The target is a DUF4387 domain-containing protein from Hippea, possibly one domain of it: MRLKEAVKVLRSKNAGVWHITIDIVFKSEELYERAKLRLNRDFFKKLYKREDLMYFECDGINTLKVSFLRDASAGSLSDTDCLGANFYIPLLDVEI

The starting binder is an antibody Fv: VH: QVQLVESGGVVVQPGGSLRLSCAASGFTFSSYLMHWVRQAPGKGLEWVSLIFKVGGDTHYSDSVKGRFTISRDNSKNSLYLQMNSLRTEDTALYYCAKMGRDDSGSYYLDAWGQGTLVTVSS VL: QSVLTQPPSASGTPGQRVTISCSGSSAFLFYSPINWYQHLPGTAPKLLIYSDDKRPSGVPDRFSGSKSGTSASLAISGLQSEDEADYYCAAIGESGGGVFGGGTKLTVL

Predicted starting complex, target first:
């Protein structure tokens, strides 16, 4: 199944000027555990091409959290997404 | 010490049915995903099926989908494989395997049983 | 479906270094951690390498794993006669099922 079918929240936002946070909240514990078969720290590092990517498993709330440095600071001239709201898009069609 | 002991492998005719069992000990069985893996004579390892910790999320290889059913009884520390509509190509040594996980979130089969031999022949 | 391909055989003499390859599509290998299993005839398979390059407790450091591009590799340095076995690369497939390579029979001459 596609990841977007398994989640109730999949969104990204700025974390300060230099970071993005992505929240992945699953519809159930079963879907959360299923997703972790494929999704791990290394998967996200490779998907987002970030060696400094932070990855957290929040088991009590069926949530994966990812955070990393932006390519451009929020609101700078090179910034094509000043709210950090579109960084979740590569995850939509990931198979789990 | 983790132990997995398969049983139930016998000679059976094509079209027949058979149920394999795997008795688990030495770990909290209900906390782990479980697999069946088989090896046909002269062939390599082939993944058969996977079951999640609780209830009904199950996965099957295309070669067995619709014919085999994986199940577990966490109160008995037991894994099962119901095999229906058996074919000669299902002849193999069937292994039960425990799925471990590391801190980075990677999965692997960290403990295996000795296997039980299923022979499908007329 | 994702496929992992291994050479059917490999050989070496005691003390040598032997490498066993495992090939797949670059997208699959890039995203999927590769595990290696040792299978001695008449015994249960044994986890040898997990997560591309990590060794479980009790596995000698002469066994090592690596992954690059379209290929993963198991290397055995200081080859010993007891290393004669079948070796399998494996991964979790994109839809959550298991994937094994075809296996490599290692002969120690």
């Amino acid at each position: 199944m596609r990841l977007k079918e398994a989640v109730k929240v999949l969104r990204s936002k700025n974390a300060g000027v230099w970071h993005i946070t992505i929240d992945i909240v699953f519809k159930s514990e079963e879907l959360y555990e299923r997703a972790k078969l494929r999704l791990n720290r290394d998967f996200f590092k490779k998907l987002y091409k970030r060696e400094d990517l932070m990855y957290f498993e929040c088991d009590g709330i069926n949530t994966l959290k990812v955070s990393f440095l932006r390519d451009a600071s929020a609101g700078s001239l090179s910034d094509t997404d000043c709210l950090g709201a579109n960084f979740y898009i590569p995850l939509l069609d990931v198979e789990i | 010490q983790v132990q997995l002991v398969e049983s139930g492998g016998v000679v059976v005719q094509p079209g027949g049915s058979l149920r394999l069992s795997c008795a688990a000990s030495g770990f909290t069985f209900s906390s782990y995903l479980m697999h069946w893996v088989r090896q046909a004579p002269g062939k390599g390892l082939e993944w058969v099926s996977l079951i999640f910790k609780v209830g009904g999320d199950t996965h099957y290889s295309d070669s067995v989908k619709g014919r085999f059913t994986i199940s577990r009884d966490n109160s008995k520390n037991s894994l099962y494989l119901q095999m229906n509509s058996l074919r000669t190509e299902d002849t193999a040594l069937y292994y039960c395997a425990k799925m471990g996980r590391d801190d980075s979130g990677s999965y692997y089969l960290d403990a295996w049983g000795q296997g039980t031999l299923v022979t499908v022949s007329s | 479906q994702s496929v992992l391909t291994q050479p059917p055989s490999a050989s070496g003499t005691p003390g040598q270094r032997v490498t066993i390859s495992c090939s797949g599509s670059s997208a699959f290998l890039f995203y999927s951690p590769i595990n290696w299993y040792q299978h001695l005839p008449g015994t249960a398979p044994k986890l040898l390498i997990y997560s591309d390059d990590k060794r479980p407790s009790g596995v000698p450091d002469r066994f090592s794993g690596s992954k690059s591009g379209t290929s993963a590799s198991l290397a055995i340095s200081g080859l010993q006669s007891e290393d004669e076995a079948d070796y399998y690369c494996a991964a979790i497939g994109e839809s959550g099922g298991g994937v094994f390579g075809g296996g490599t029979k290692l002969t120690v001459l």

The site is mostly helical and highly charged, running from Glu30 to Lys46, with Leu37 as a hydrophobic foothold, Asn40 in a loop, and Tyr55 and Glu57 on a neighbouring strand. Binder residues are always labelled VH or VL, unlabelled residues are the target's, and numbering is sequential along each chain. All structures and binding effects here come from computation, not measurement. Each variant is built from and compared with the incumbent, the best design so far.

Q: Is predicted binding stronger or weaker with VL Pro33Asn?

A: Much stronger. Proline in CDR-L1 only grazes Asn40, whereas asparagine's amide hydrogen-bonds to it. Hydrogen bonds also form elsewhere to Asn40 and Arg38, and VL Asp52 no longer sits close to the like-charged Asp42. These gains apparently outweigh lost salt bridges to Glu33 and Arg38. This variant becomes the incumbent.

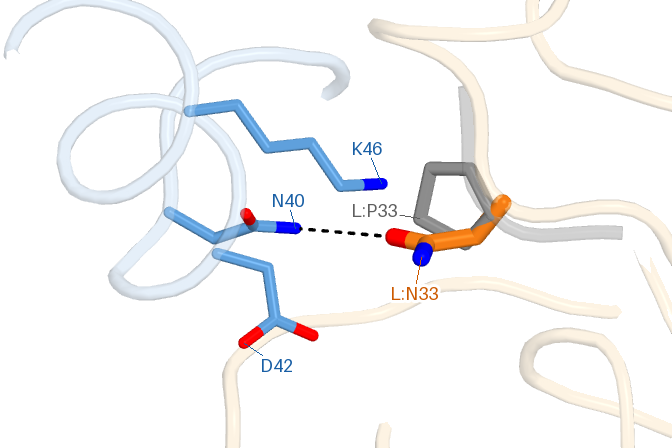
VL Pro33Asn with Asn40, Asp42 and Lys46, showing the old side chain in gray, the new in orange and target residues in blue. Throughout, dashed lines are the polar contacts of just the one model drawn; the text goes by what most predictions agree on, which may be fewer bonds.

Q: Do VH Phe52Leu and VH Ser104Asn improve predicted recognition of the target?

A: Yes, it improves. In CDR-H2, phenylalanine rests against Glu33, Arg34 and Leu37, while the smaller leucine keeps only Glu33. In CDR-H3, serine's faint contact gives way to asparagine lying against Asp42, with a backbone-to-backbone hydrogen bond to Arg41. Neither swap can be credited alone, and both carry forward.

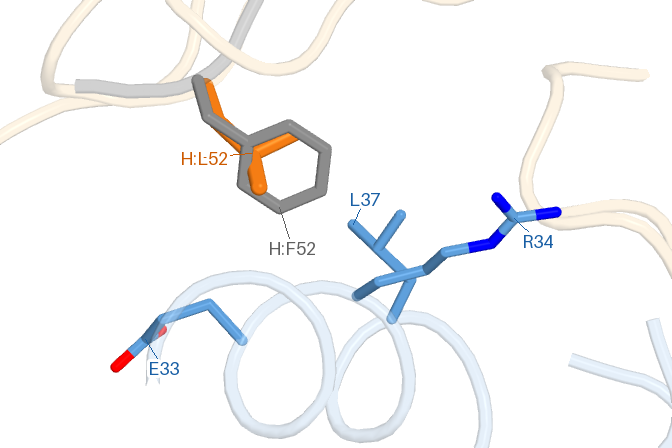
VH Phe52Leu with Glu33, Arg34 and Leu37.

Q: What consequence does VH Ser106Asn have for modelled binding?

A: Essentially none. Serine in CDR-H3 already hydrogen-bonds to Asn40, and the longer asparagine also reaches Asp42. Meanwhile, Arg38 trades hydrogen bonds for a salt bridge with VL Glu94, so the changes may cancel. The incumbent stays.

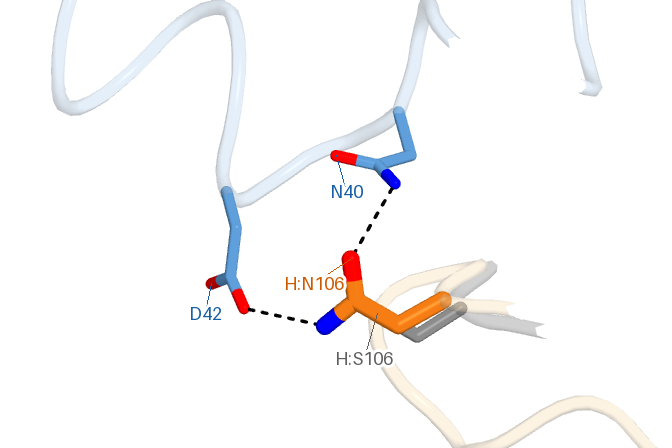
VH Ser106Asn with Asn40 and Asp42.

Q: Pick the word for predicted binding with VH Asn104Gly and VL Glu94Asp: stronger or weaker?

A: Neither; about equal. Glycine gives up the packing against Asp42 but keeps the backbone bond to Arg41, which gains a salt bridge from VH Asp103. In CDR-L3, aspartate pairs with Arg38, which glutamate hardly reaches, but other VL contacts with Arg38 disappear. Neither swap is kept.

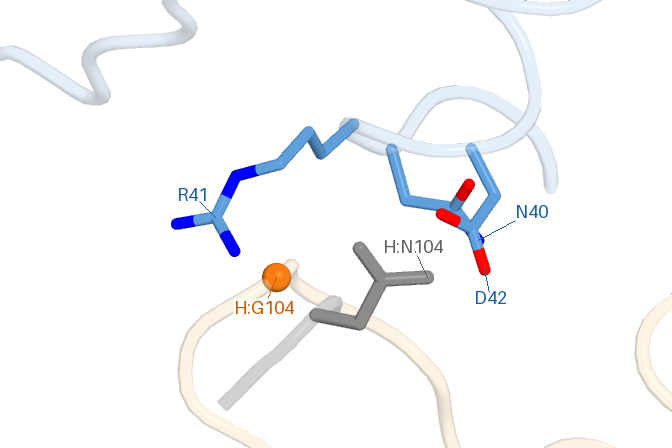
VH Asn104Gly with Asn40, Arg41 and Asp42.

Q: Do VH Arg101Tyr, VH Gly105Asn, VH Tyr107Val and VL Asn33His improve modelled recognition?

A: No, it worsens greatly, and the binder cannot be placed reliably. The swaps remove the charge that pairs with Glu57, add bulk beside Asn40, shrink the side chain covering Leu37, and replace an amide bonded to Asn40 and Asp42. Any of these could be responsible, and all are dropped.

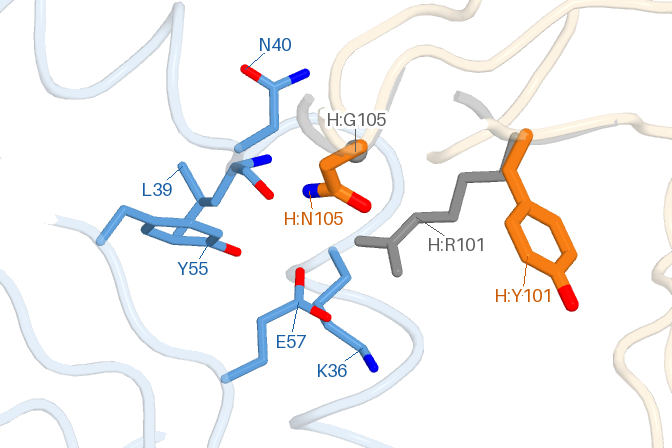
VH Gly105Asn and VH Arg101Tyr, laid onto the earlier design's pose, with Lys36, Asn40, Tyr55 and Glu57.

Q: What does VH Tyr107Pro do to predicted binding?

A: Binding becomes weaker. The CDR-H3 tyrosine packs against Leu37, while proline scarcely reaches it. Like charges also approach Lys36 and Asp42. Losing the ring's hydrophobic cover probably hurts, and proline may constrain the loop. Tyrosine stays.

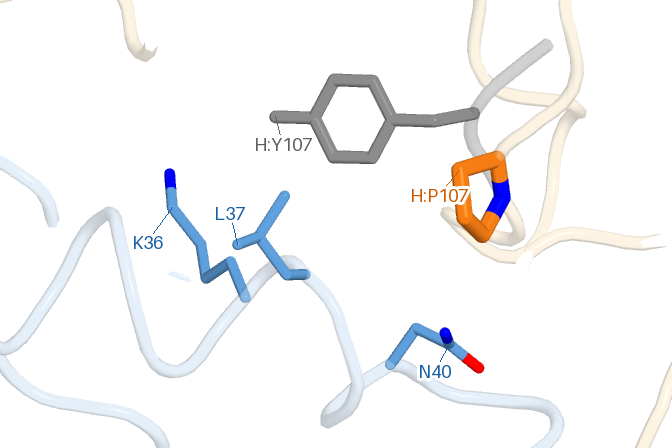
VH Tyr107Pro with Lys36, Leu37 and Asn40.

Q: Is computed binding stronger or weaker with VH Asn104Gly and VH Ser106Asn?

A: About equal. Glycine again holds Arg41 through the backbone, and VH Asp103 gains its salt bridge. Here, though, VH Asn106 only brushes Asn40, losing serine's hydrogen bond, and VL contacts with Arg38 fall away. The incumbent stands.

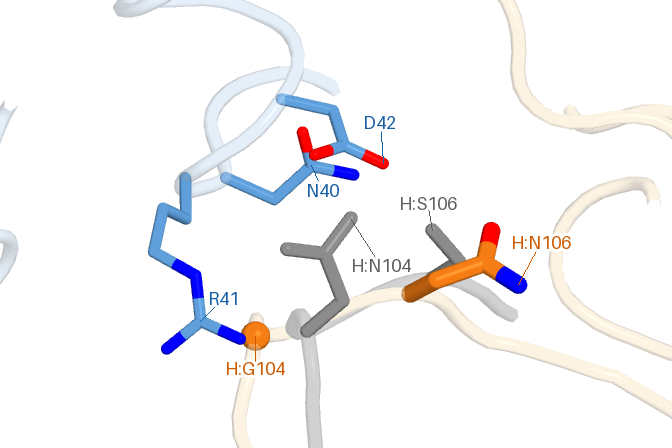
VH Asn104Gly and VH Ser106Asn with Asn40, Arg41 and Asp42.

Q: Does VH Asn104Gly alone improve predicted recognition?

A: No; recognition is essentially unaffected. Packing against Asp42 goes, the salt bridge from VH Asp103 to Arg41 appears, and the backbone bond persists. That bond needs no side chain, which may explain the tolerance. The swap is not adopted.

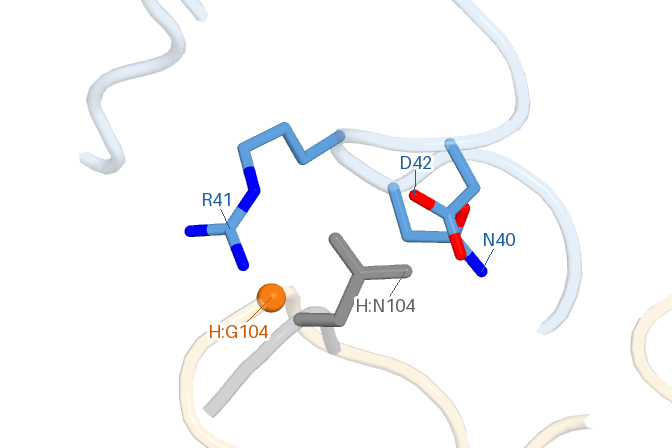
VH Asn104Gly with Asn40, Arg41 and Asp42.

Q: How do VH Asp57Arg, VH Ser106Asn, VL Gly93Val and VL Glu94Ser affect modelled binding?

A: It weakens, and the binder shifts. In CDR-H2, an aspartate with little contact becomes an arginine pressed against the like-charged Arg34. VH Asn106 keeps the bond to Asn40, VL Val93 skims Leu37 where glycine skims Arg38, and VL Ser94 moves against Arg38. Repulsion is a plausible cause, though it is not isolated. All are discarded.

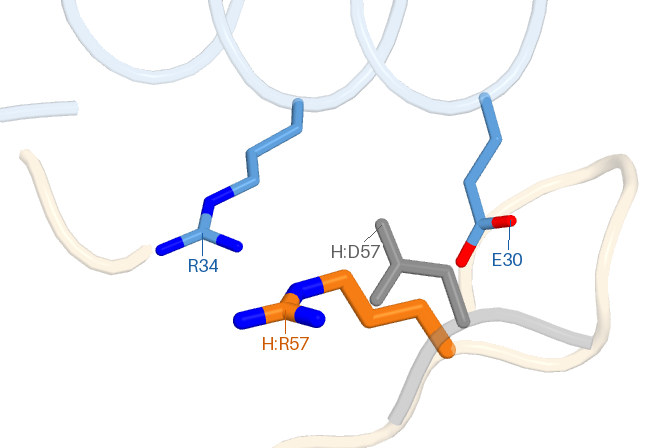
VH Asp57Arg with Glu30 and Arg34.

Q: Stronger or weaker: what is predicted for VL Tyr31Glu?

A: Neither. The CDR-L1 tyrosine lies against Phe43, Lys46 and Leu47, whereas glutamate forms a salt bridge with Lys46 as the binder shifts. Charge pairing may roughly compensate for the lost aromatic packing. The incumbent remains.

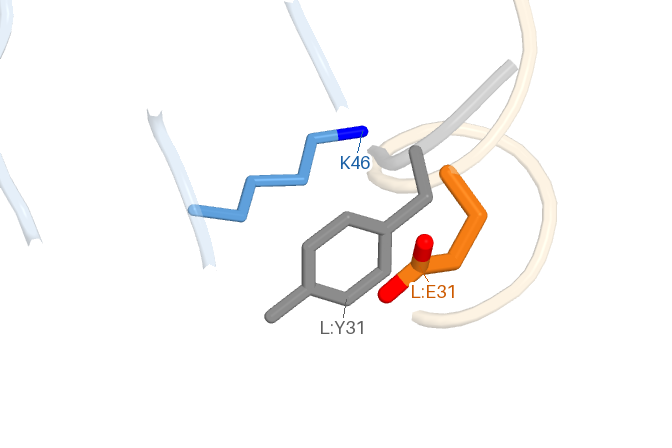
VL Tyr31Glu with Lys46, the old binder laid onto the new pose.

Q: Do VH Asn104Gly, VH Ser106Asn, VL Tyr31Glu and VL Glu94Gln improve computed recognition?

A: Yes, it improves. The VH swaps preserve the bonds to Arg41 and Asn40, while VL Glu31 gives up tyrosine's packing and only grazes Lys46. VL Gln94 packs against and hydrogen-bonds to Arg38, which glutamate hardly reaches, and VH Leu52 now meets Leu37. The first three swaps are each neutral alone, so either glutamine or the combination may be responsible. All four enter the new incumbent.

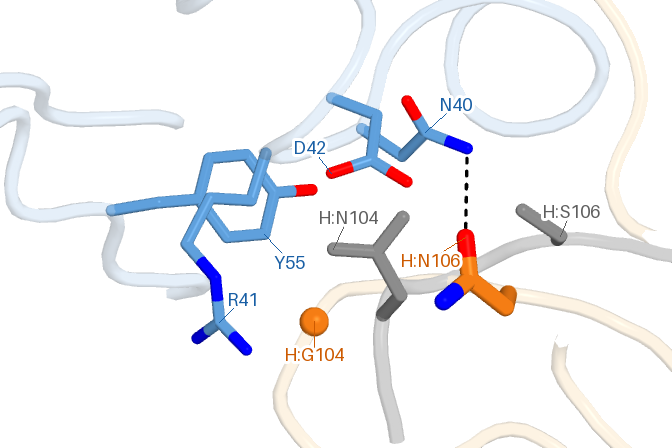
VH Asn104Gly and VH Ser106Asn with Asn40, Arg41, Asp42 and Tyr55.

Q: What consequence does VL Gly96Thr have for predicted binding?

A: Binding becomes weaker. Glycine in CDR-L3 lightly touches Leu37, but threonine finds no lasting contact. VL Gln94 stops packing against Arg38, and the contacts around Leu37 rearrange. The branched side chain may disturb a loop shape that glycine permits. Glycine stays.

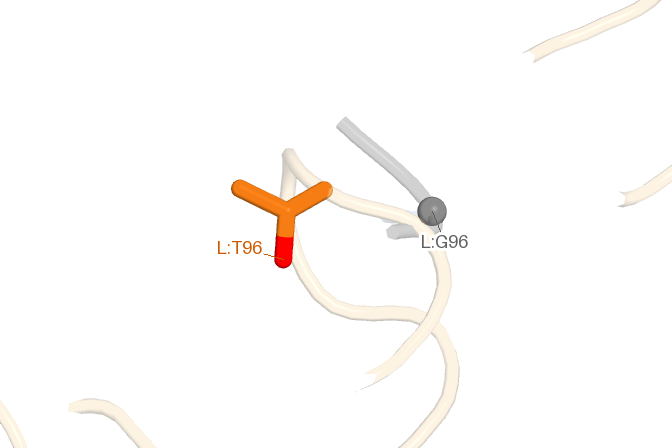
VL Gly96Thr, the old binder laid onto the new pose, with no target residue near enough to draw.

Q: Is modelled binding stronger or weaker with VH Arg101Lys?

A: About equal. Both residues reach from CDR-H3 to form a salt bridge with Glu57, despite nearby Lys36. Lysine loses arginine's additional packing against Glu57, suggesting that the charge matters more than the shape. Arginine is retained.

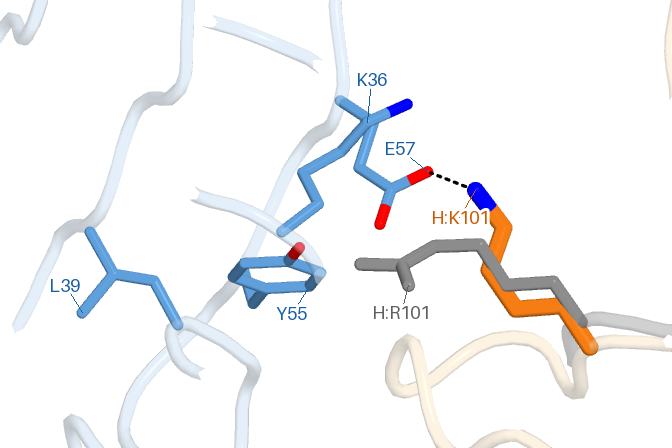
VH Arg101Lys with Lys36, Leu39, Tyr55 and Glu57.

Q: Does VL Gln94Asp improve predicted recognition?

A: No; it is about the same. Aspartate still packs against Arg38 and replaces glutamine's hydrogen bond with a salt bridge. This arginine seems to accept either a neutral or a charged partner. Glutamine stays.

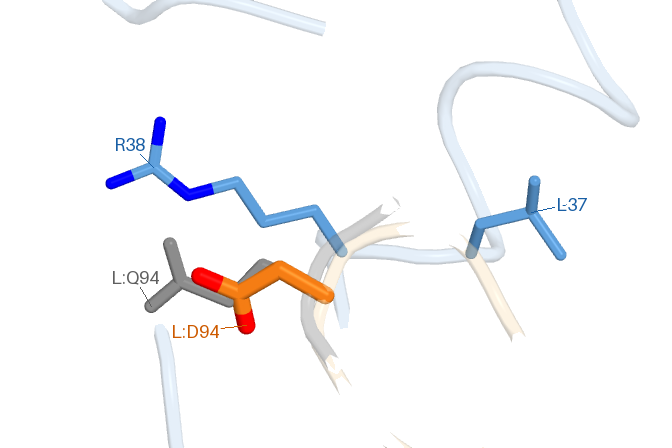
VL Gln94Asp with Leu37 and Arg38.

Q: What does VH Gly105Ala do to computed binding?

A: Binding becomes much weaker. Glycine in CDR-H3 only brushes Asn40, Tyr55 and Glu57, while alanine packs against Asn40 and Tyr55, and VH Asp103 gains a backbone hydrogen bond to Arg41. These added contacts do not explain the decline. Perhaps even a methyl group crowds the site, or the loop needs backbone angles that favor glycine. The swap is rejected.

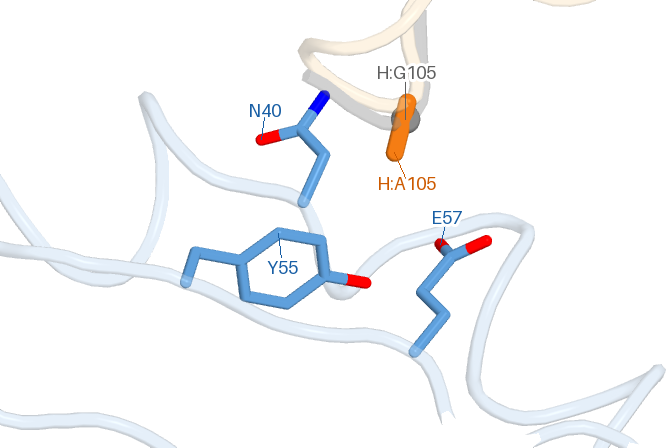
VH Gly105Ala with Asn40, Tyr55 and Glu57.

Q: Is predicted binding stronger or weaker with VH Gly105Pro and VH Asn106Glu?

A: Much weaker, with no dependable placement on the target. Proline puts a rigid ring where alanine already fares badly, and glutamate replaces the amide bonded to Asn40 with a negative charge near Asp42. Losing glycine may suffice, but the effects cannot be separated. Both are dropped.

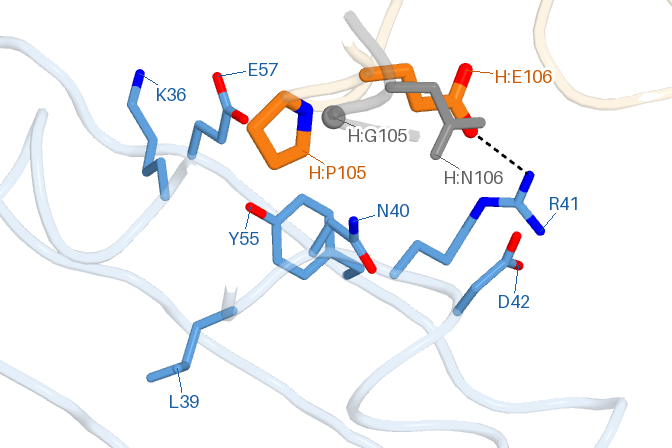
VH Gly105Pro and VH Asn106Glu with Asn40, Arg41, Asp42, Tyr55 and Glu57.

Q: Does VL Phe30Ile improve modelled recognition?

A: No; it is essentially unaffected. The CDR-L1 phenylalanine packs against Lys46 and makes a backbone hydrogen bond with it, while isoleucine makes only glancing contact. This contact apparently contributes little. The incumbent is unchanged.

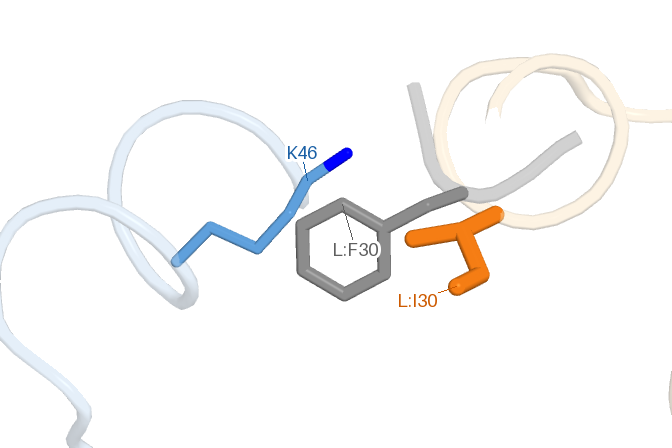
VL Phe30Ile with Lys46.

The best design overall carries VH Phe52Leu, VH Ser104Gly, VH Ser106Asn, VL Tyr31Glu, VL Pro33Asn and VL Glu94Gln. It is predicted to bind far better than the start, with moderate confidence in the modelled interface.

Its sequence is: VH: QVQLVESGGVVVQPGGSLRLSCAASGFTFSSYLMHWVRQAPGKGLEWVSLILKVGGDTHYSDSVKGRFTISRDNSKNSLYLQMNSLRTEDTALYYCAKMGRDDGGNYYLDAWGQGTLVTVSS VL: QSVLTQPPSASGTPGQRVTISCSGSSAFLFESNINWYQHLPGTAPKLLIYSDDKRPSGVPDRFSGSKSGTSASLAISGLQSEDEADYYCAAIGQSGGGVFGGGTKLTVL

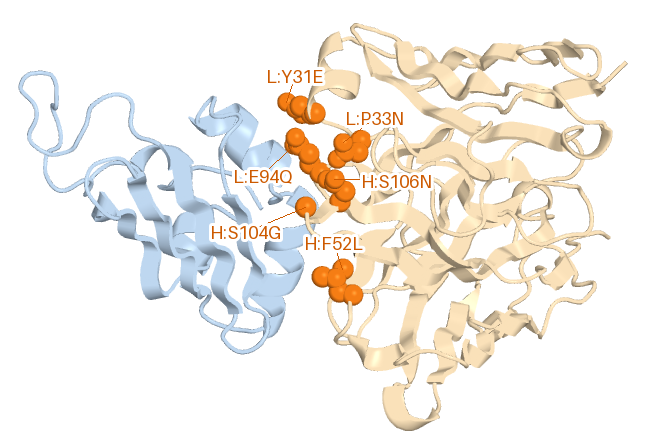
The whole final complex, with the target pale blue, the binder pale orange and side chains that differ from the start as orange spheres.

For this target, the predictions favor a CDR-H3 fitted closely around Asn40: glycine at VH 105, serine or asparagine at VH 106 to hydrogen-bond to Asn40, and tyrosine at VH 107 to cover Leu37. VH 104 holds Arg41 through its backbone and accepts glycine or asparagine, while arginine or lysine at VH 101 pairs with Glu57. In CDR-H2, the final model has VH Leu52 against the helix, VH Lys53 paired with Glu33 and VH Asp57 with Arg34.

Asparagine at VL 33 gives the clearest predicted gain from one swap, although it is not among the final model's main contacts. Glutamine or aspartate at VL 94 suits Arg38, and VL 30 and VL 31 tolerate change. Above all, the predictions argue against replacing VH Gly105, since every variant that does so fares far worse. They also disfavor proline at VH 107, threonine at VL 96 and, less certainly, a positive charge facing Arg34.